Scientist: What surface does this 65-residue minibinder cover on PatD, the cyanobacterial heterocyst frequency control protein?

Target: MTFTATVDALHAYTQQLAQFQGDLGQADILQQAKELQRFFNQTLWPNINQLELSQNQPQWRSAITEMHRHMRLLAVEVNFIQSARQSRTYQQRLGQISHRLEQLQGFTQVLITLCAQ

Starting binder: NVIDLFKDLIEYAMSAESKDTRHLILELAISALEDSIKDADEDEEEEIEEFKKLIRKAKRLIKNN

Modelled complex:
């Protein structure tokens, strides 16, 4: 695993998060979540989990642990869309997903910042 | 169906890496089940009872795990 491949994966993931959040409520949420999860599992996680930094390794480990946890929470929250029978409930669940995507964007930015050091 | 979705989500919670993550997912499932009961029509008593059973199961899992 290379440092460049990790940085490229982080930027690609950032773009996917932003696109998902921007399309929320107007696109197939389940399909978008599947694509994001596939990229996370197949591309992002292998790179970020194996990278060893010479500085700030505890901060790196903490941030990737939180990203992994938040991806699990996102998967749960996306599945709740299927149980929403009322417009108010549906909108509440979109808000939960949007907040989760914001948290993931925050952790991703931490990792990008650490890579620049 | 919705019942199977919640059963799968509870099972998914039990695969979580940490107790804190497991409990958070179970609590999210309970909140969503409560919303489903609130949103259900009066003539869906069988489905409502299934939601209640799942809430009780999730609460037991939090208490015992």
């Amino acid at each position: 695993m290379t440092f460049t491949a990790t940085v490229d994966a982080l930027h690609a993931y950032t773009q996917q998060l932003a696109q998902f959040q921007g399309d929320l409520g107007q696109a197939d949420i389940l399909q978008q979540a599947k694509e994001l999860q596939r990229f996370f599992n197949q591309t992002l996680w292998p790179n970020i989990n194996q990278l060893e930094l010479s500085q700030n390794q505890p901060q790196w480990r903490s941030a990737i642990t939180e990203m992994h946890r938040h991806m699990r929470l996102l998967a749960v929250e996306v599945n709740f869309i299927q149980s929403a029978r009322q417009s108010r409930t549906y909108q509440q669940r979109l808000g939960q997903i949007s907040h989760r995507l914001e948290q993931l964007q925050g952790f991703t930015q931490v990792l990008i910042t650490l890579c620049a050091q | 169906n919705v019942i199977d979705l919640f059963k799968d989500l509870i099972e998914y919670a039990m695969s979580a890496e940490s107790k804190d993550t497991r409990h958070l997912i179970l609590e999210l499932a309970i909140s969503a089940l409560e919303d489903s009961i609130k949103d259900a029509d009066e003539d869906e008593e069988e489905e409502i009872e299934e939601f209640k059973k799942l809430i009780r199961k999730a609460k037991r899992l939090i208490k015992n795990n």

Colleague: A mostly helical one. The target's L73, V76 and F80 form a hydrophobic strip, with R69 and R72 at one end and R85 and R93 toward the other. The binder lays its first two helices along the strip and meets several of those arginines with acidic side chains. All structures and binding outcomes here are computed, not measured.

Scientist: Is L24E+A32V an upgrade on the starting binder?

Colleague: No, a predicted downgrade. In the binder's second helix, E24 keeps leucine's contact with target L73 and adds a salt bridge to R69, while V32 rests against target F80 as alanine does. The contacts don't explain the loss, and neither mutation can be blamed alone.

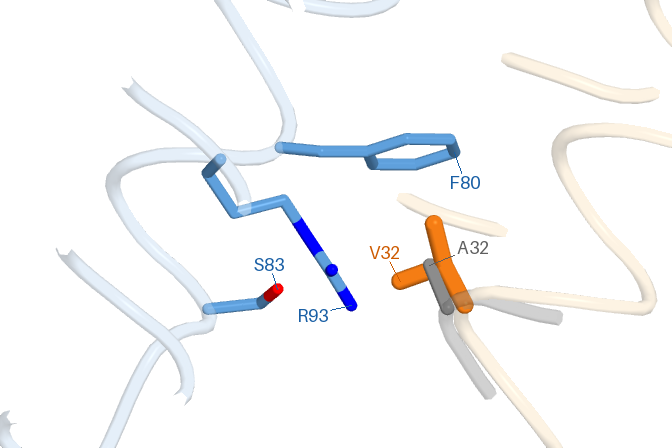
A32V near target F80, S83 and R93, with the old side chain gray, the new one orange and target residues blue. Throughout, dashed lines are the polar contacts of just the one model drawn; the discussion ignores those that don't recur across predictions.

Scientist: Is S36H an upgrade over the starting design for binding?

Colleague: No, it's modelled as a downgrade. This second-helix serine only grazes target S83, and with histidine the binder has no reliable placement. The rigid ring may fit poorly there.

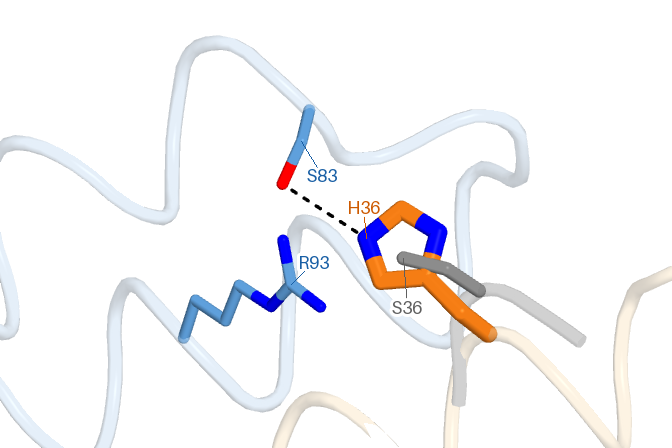
S36H beside target S83 and R93.

Scientist: Say we put D8S+S36Q into the binder. Gain, loss, or no real change?

Colleague: A large predicted gain, making this the best design so far. Q36 lies against target S83 and hydrogen-bonds to its backbone, its side chain and R93. Position 8, in the first helix, has no lasting target contact either way. Glutamine's longer, polar reach is the likelier cause, though the mutations come together, and both carry forward.

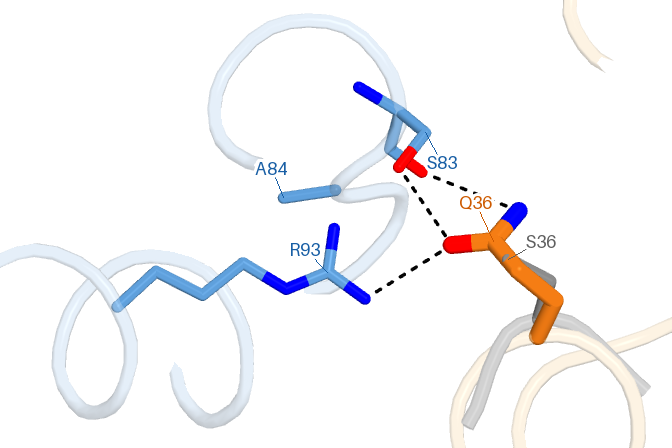
S36Q with target S83, A84 and R93.

Scientist: Is adding L28Y+A40N favourable or unfavourable for binding?

Colleague: Strongly unfavourable, by prediction. Binder L28, in the second helix, nestles against target V76, E77 and F80, while loop residue A40 just brushes target R85. The variant finds no dependable binding position. Tyrosine may crowd the strip, but A40N could contribute.

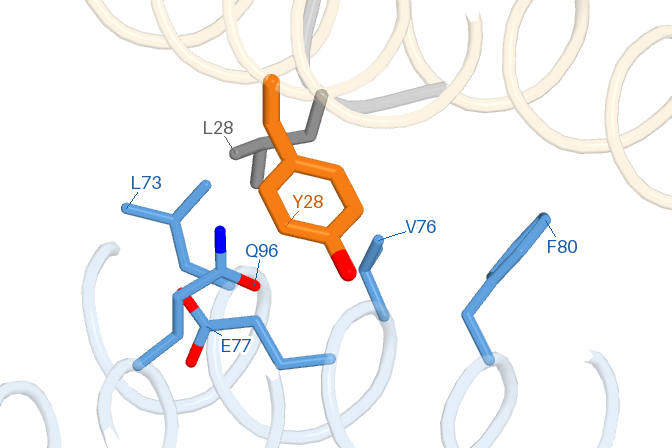
L28Y among target L73, V76, E77, F80 and Q96.

Scientist: Does A32Y reduce the binder's affinity?

Colleague: No, predicted affinity increases, and the mutation is kept. Alanine touches target F80 and makes a backbone hydrogen bond to R93. Tyrosine lies against both and hydrogen-bonds to target Q96. The binder's first helix loses contacts with target N79 and S83, but a broad ring with a polar tip apparently more than compensates.

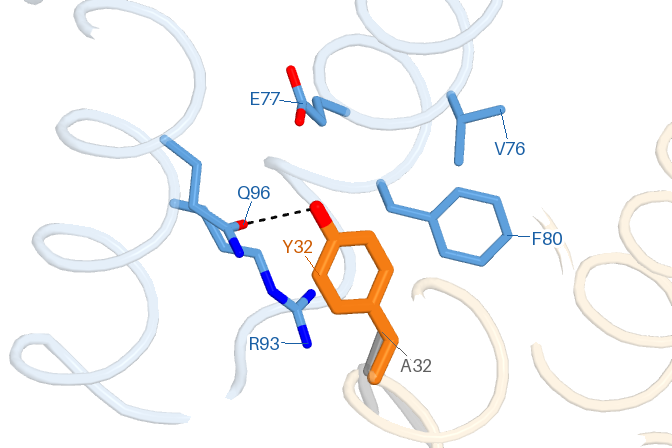
A32Y with target F80, R93 and Q96.

Scientist: Does the E44Y variant show enhanced affinity over the best design so far?

Colleague: No, its computed affinity is diminished. E44, in a binder loop, forms a salt bridge with target R85, whereas tyrosine makes no stable contact. Losing that charge pair probably matters, and hydrogen bonds from binder Y12 and S15 to target R72 disappear too.

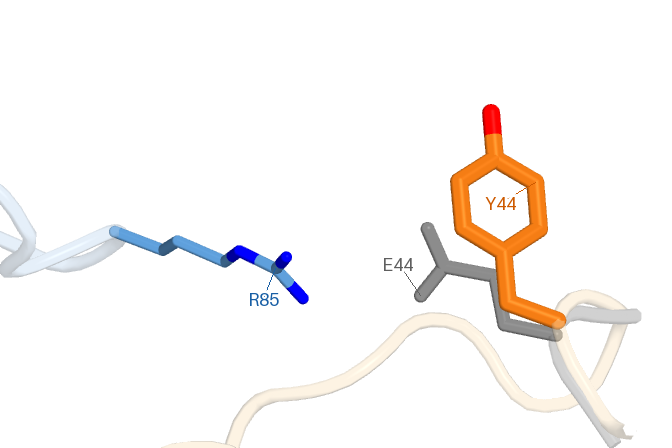
E44Y beside target R85.

Scientist: Is Q36K an upgrade?

Colleague: No, a severe predicted downgrade. With Y32 in place, binder Q36 only skims target S83, R85 and R93, yet lysine leaves the binder's placement uncertain. A positive charge near two arginines plausibly causes repulsion.

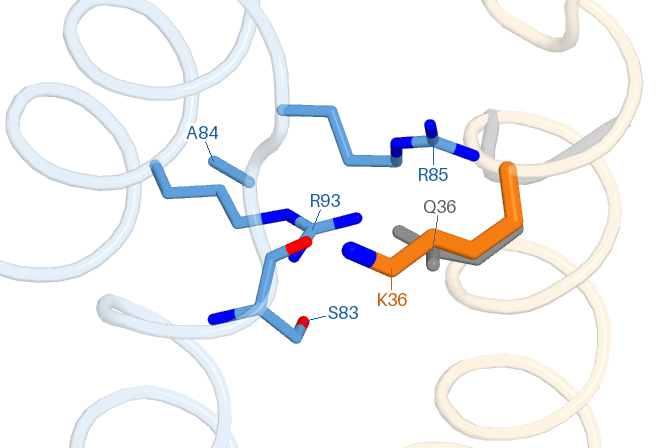
Q36K near target S83, R85 and R93, with the variant laid onto the earlier design's pose.

Scientist: Is T21D+Y32Q an upgrade over the best design so far?

Colleague: No, it's a large downgrade in the prediction, with no trustworthy arrangement of the complex. Both second-helix residues have jobs: T21 touches and hydrogen-bonds to target R69, and Y32 engages target F80, R93 and Q96. Losing the ring is a reasonable suspect, but its effect can't be separated from T21D.

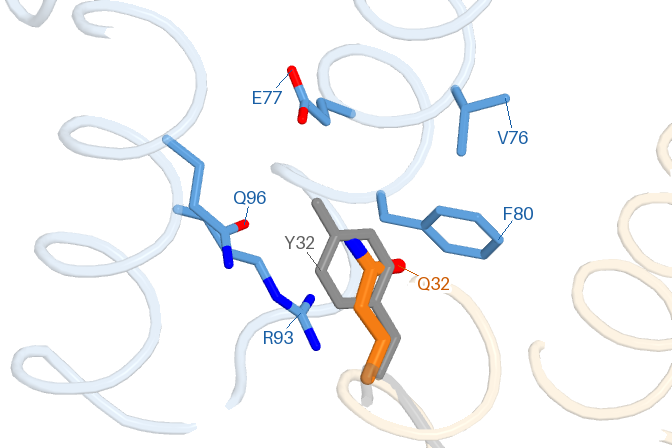
Y32Q near target F80, R93 and Q96.

Scientist: Suppose we make Y32E alone. Gain, loss, or no real change?

Colleague: A large loss is expected. Glutamate still touches target F80 and R93, adding a salt bridge to R93 and a hydrogen bond to S83, but it misses Q96. The new polar bonds seem a poor substitute for tyrosine's aromatic surface and reach.

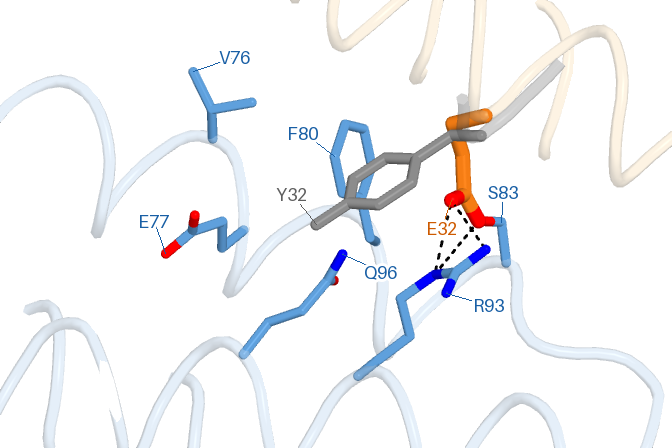
Y32E with target F80, S83, R93 and Q96.

Scientist: Would you call F6D favourable or unfavourable?

Colleague: Very unfavourable for modelled binding. F6, in the binder's first helix, sits against target F80, while aspartate holds no consistent contact. Binder D35 also loses its hold on target T89 and R93. Replacing a ring with a short, charged group probably strips F80 of hydrophobic cover.

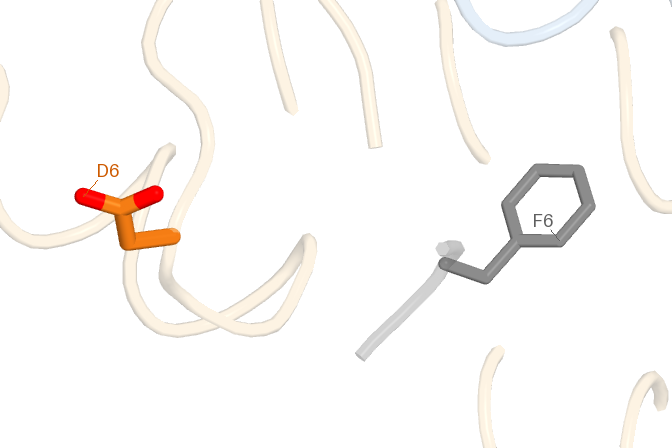
F6D, with the old binder laid onto the new pose and no target residue close enough to draw.

Scientist: Does L5S+S15W reduce affinity?

Colleague: No, predicted affinity seems steady, and the pair isn't carried forward. In the binder's first helix, S5 touches target F80 as leucine does, while W15 trades serine's hydrogen bond to target R72 for a glancing contact. Either both positions are tolerant or the effects cancel.

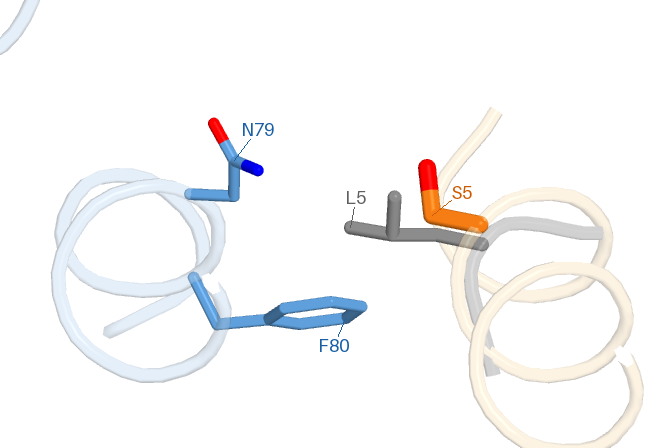
L5S beside target N79 and F80.

Scientist: Does the A16I variant show enhanced affinity over the best design so far?

Colleague: Yes, computed affinity is enhanced, so I16 stays. In this binder loop, alanine hardly reaches target R72, but isoleucine settles against it, perhaps using the arginine's nonpolar stem. Binder Y12 gives up its R72 contacts, while Y32 gains packing against target Q96.

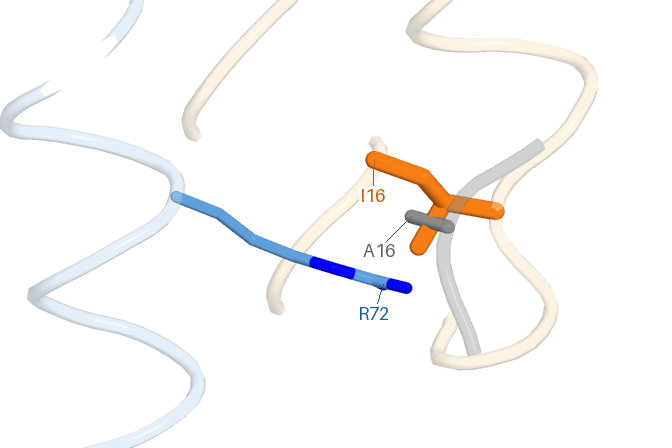
A16I beside target R72.

Scientist: With I16 present, is the reversal Y32A an upgrade?

Colleague: No, a steep predicted downgrade. Alanine keeps target F80 and regains the backbone hydrogen bond to R93, but loses tyrosine's packing against R93 and all its contact with Q96. That supports the tyrosine side chain as an anchor in this design too.

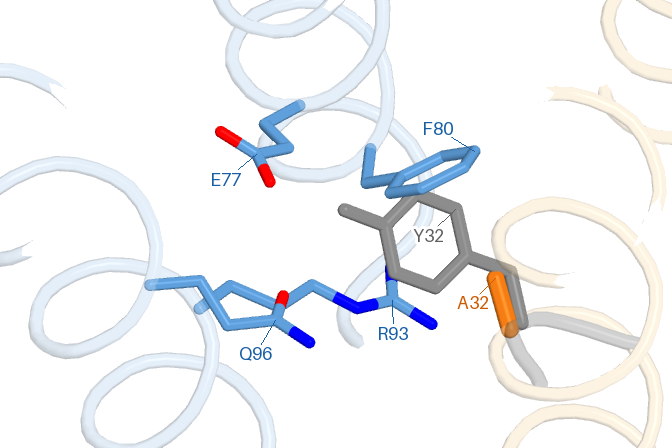
Y32A with target E77, F80, R93 and Q96.

Scientist: Is S31K an upgrade over the best design so far?

Colleague: No, it's modelled as a sideways move, so serine remains. S31, in the binder's second helix, has no persistent target contact, and lysine only brushes target Q96, presumably too lightly to matter.

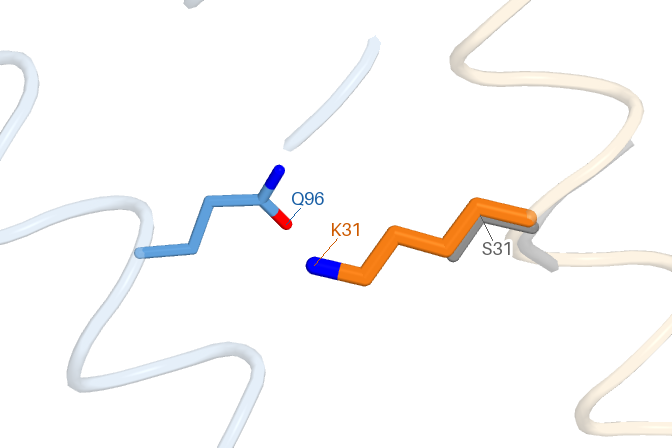
S31K near target Q96.

Scientist: Say we engineer in L5M. Gain, loss, or no real change?

Colleague: No real change is predicted, and leucine stays. Both side chains meet target F80 from the first helix. They are hydrophobic and similar in size, so methionine likely offers nothing new.

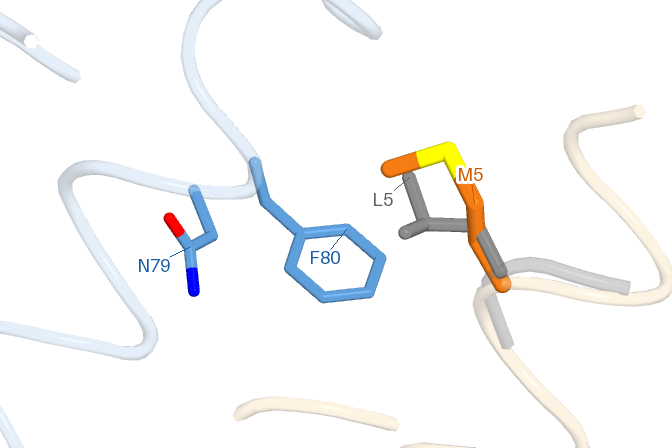
L5M beside target N79 and F80.

Scientist: Is L28F favourable or unfavourable for binding?

Colleague: Strongly unfavourable, as computed. Binder L28 now rests on target V76, and with phenylalanine no convincing docked position emerges. As with the variant containing L28Y, a rigid ring may be too bulky for this spot, however hydrophobic it is.

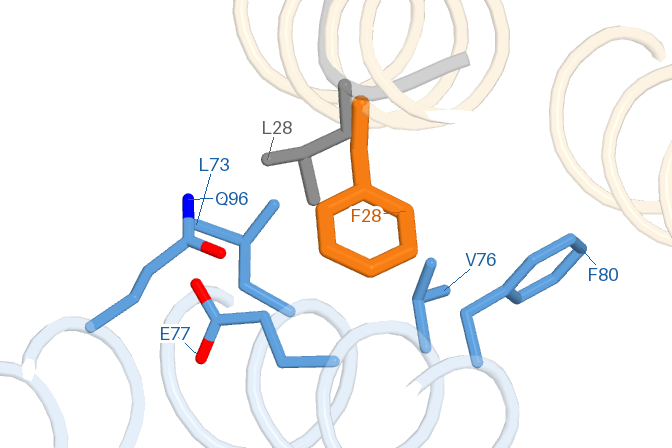
L28F near target L73, V76, E77 and F80, with the variant laid onto the earlier design's pose.

Scientist: Which design comes out best overall?

Colleague: The one carrying D8S+A16I+A32Y+S36Q. Its predicted binding is far better than the starting design's, and its interface is modelled with confidence.

Final binder: NVIDLFKSLIEYAMSIESKDTRHLILELAISYLEDQIKDADEDEEEEIEEFKKLIRKAKRLIKNN

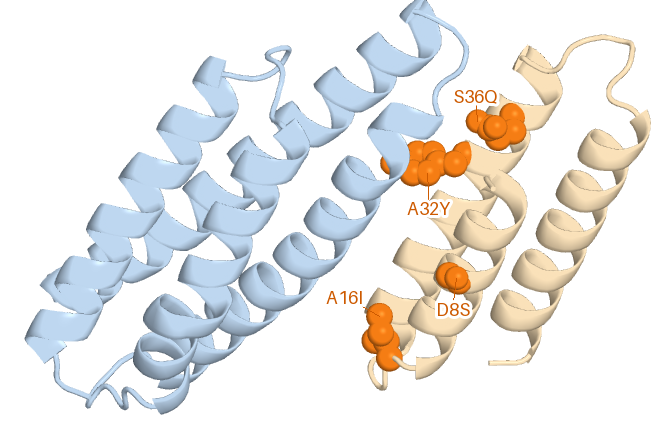
The whole final complex, with the target pale blue, the binder pale orange and side chains that differ from the start as orange spheres.

Scientist: So what does this target want from a binder?

Colleague: The predictions favour hydrophobic cover along the central strip: binder L5, F6 and L9 on target F80, binder L9, Y12 and L28 on target V76, and binder L24 on target L73. Position 5 appears forgiving, but 6 prefers its ring to a charge, and 28 prefers leucine to a ring. The clearest preference is tyrosine at 32, spanning target F80, R93 and Q96.

Around the strip, they favour binder I16 against target R72 and a neutral glutamine at 36, although that gain arrives together with D8S. Binder T21 and D39 supply hydrogen bonds to target R69 and T89, respectively. Acidic side chains meet the remaining arginines, with binder D35 at target R93, and binder D41 and E44 at target R85.

They argue against aromatics at 28, histidine or lysine at 36, and trading away the acid at 44. They also disfavour replacing Y32 with something small or acidic, even when the exchange brings a new salt bridge.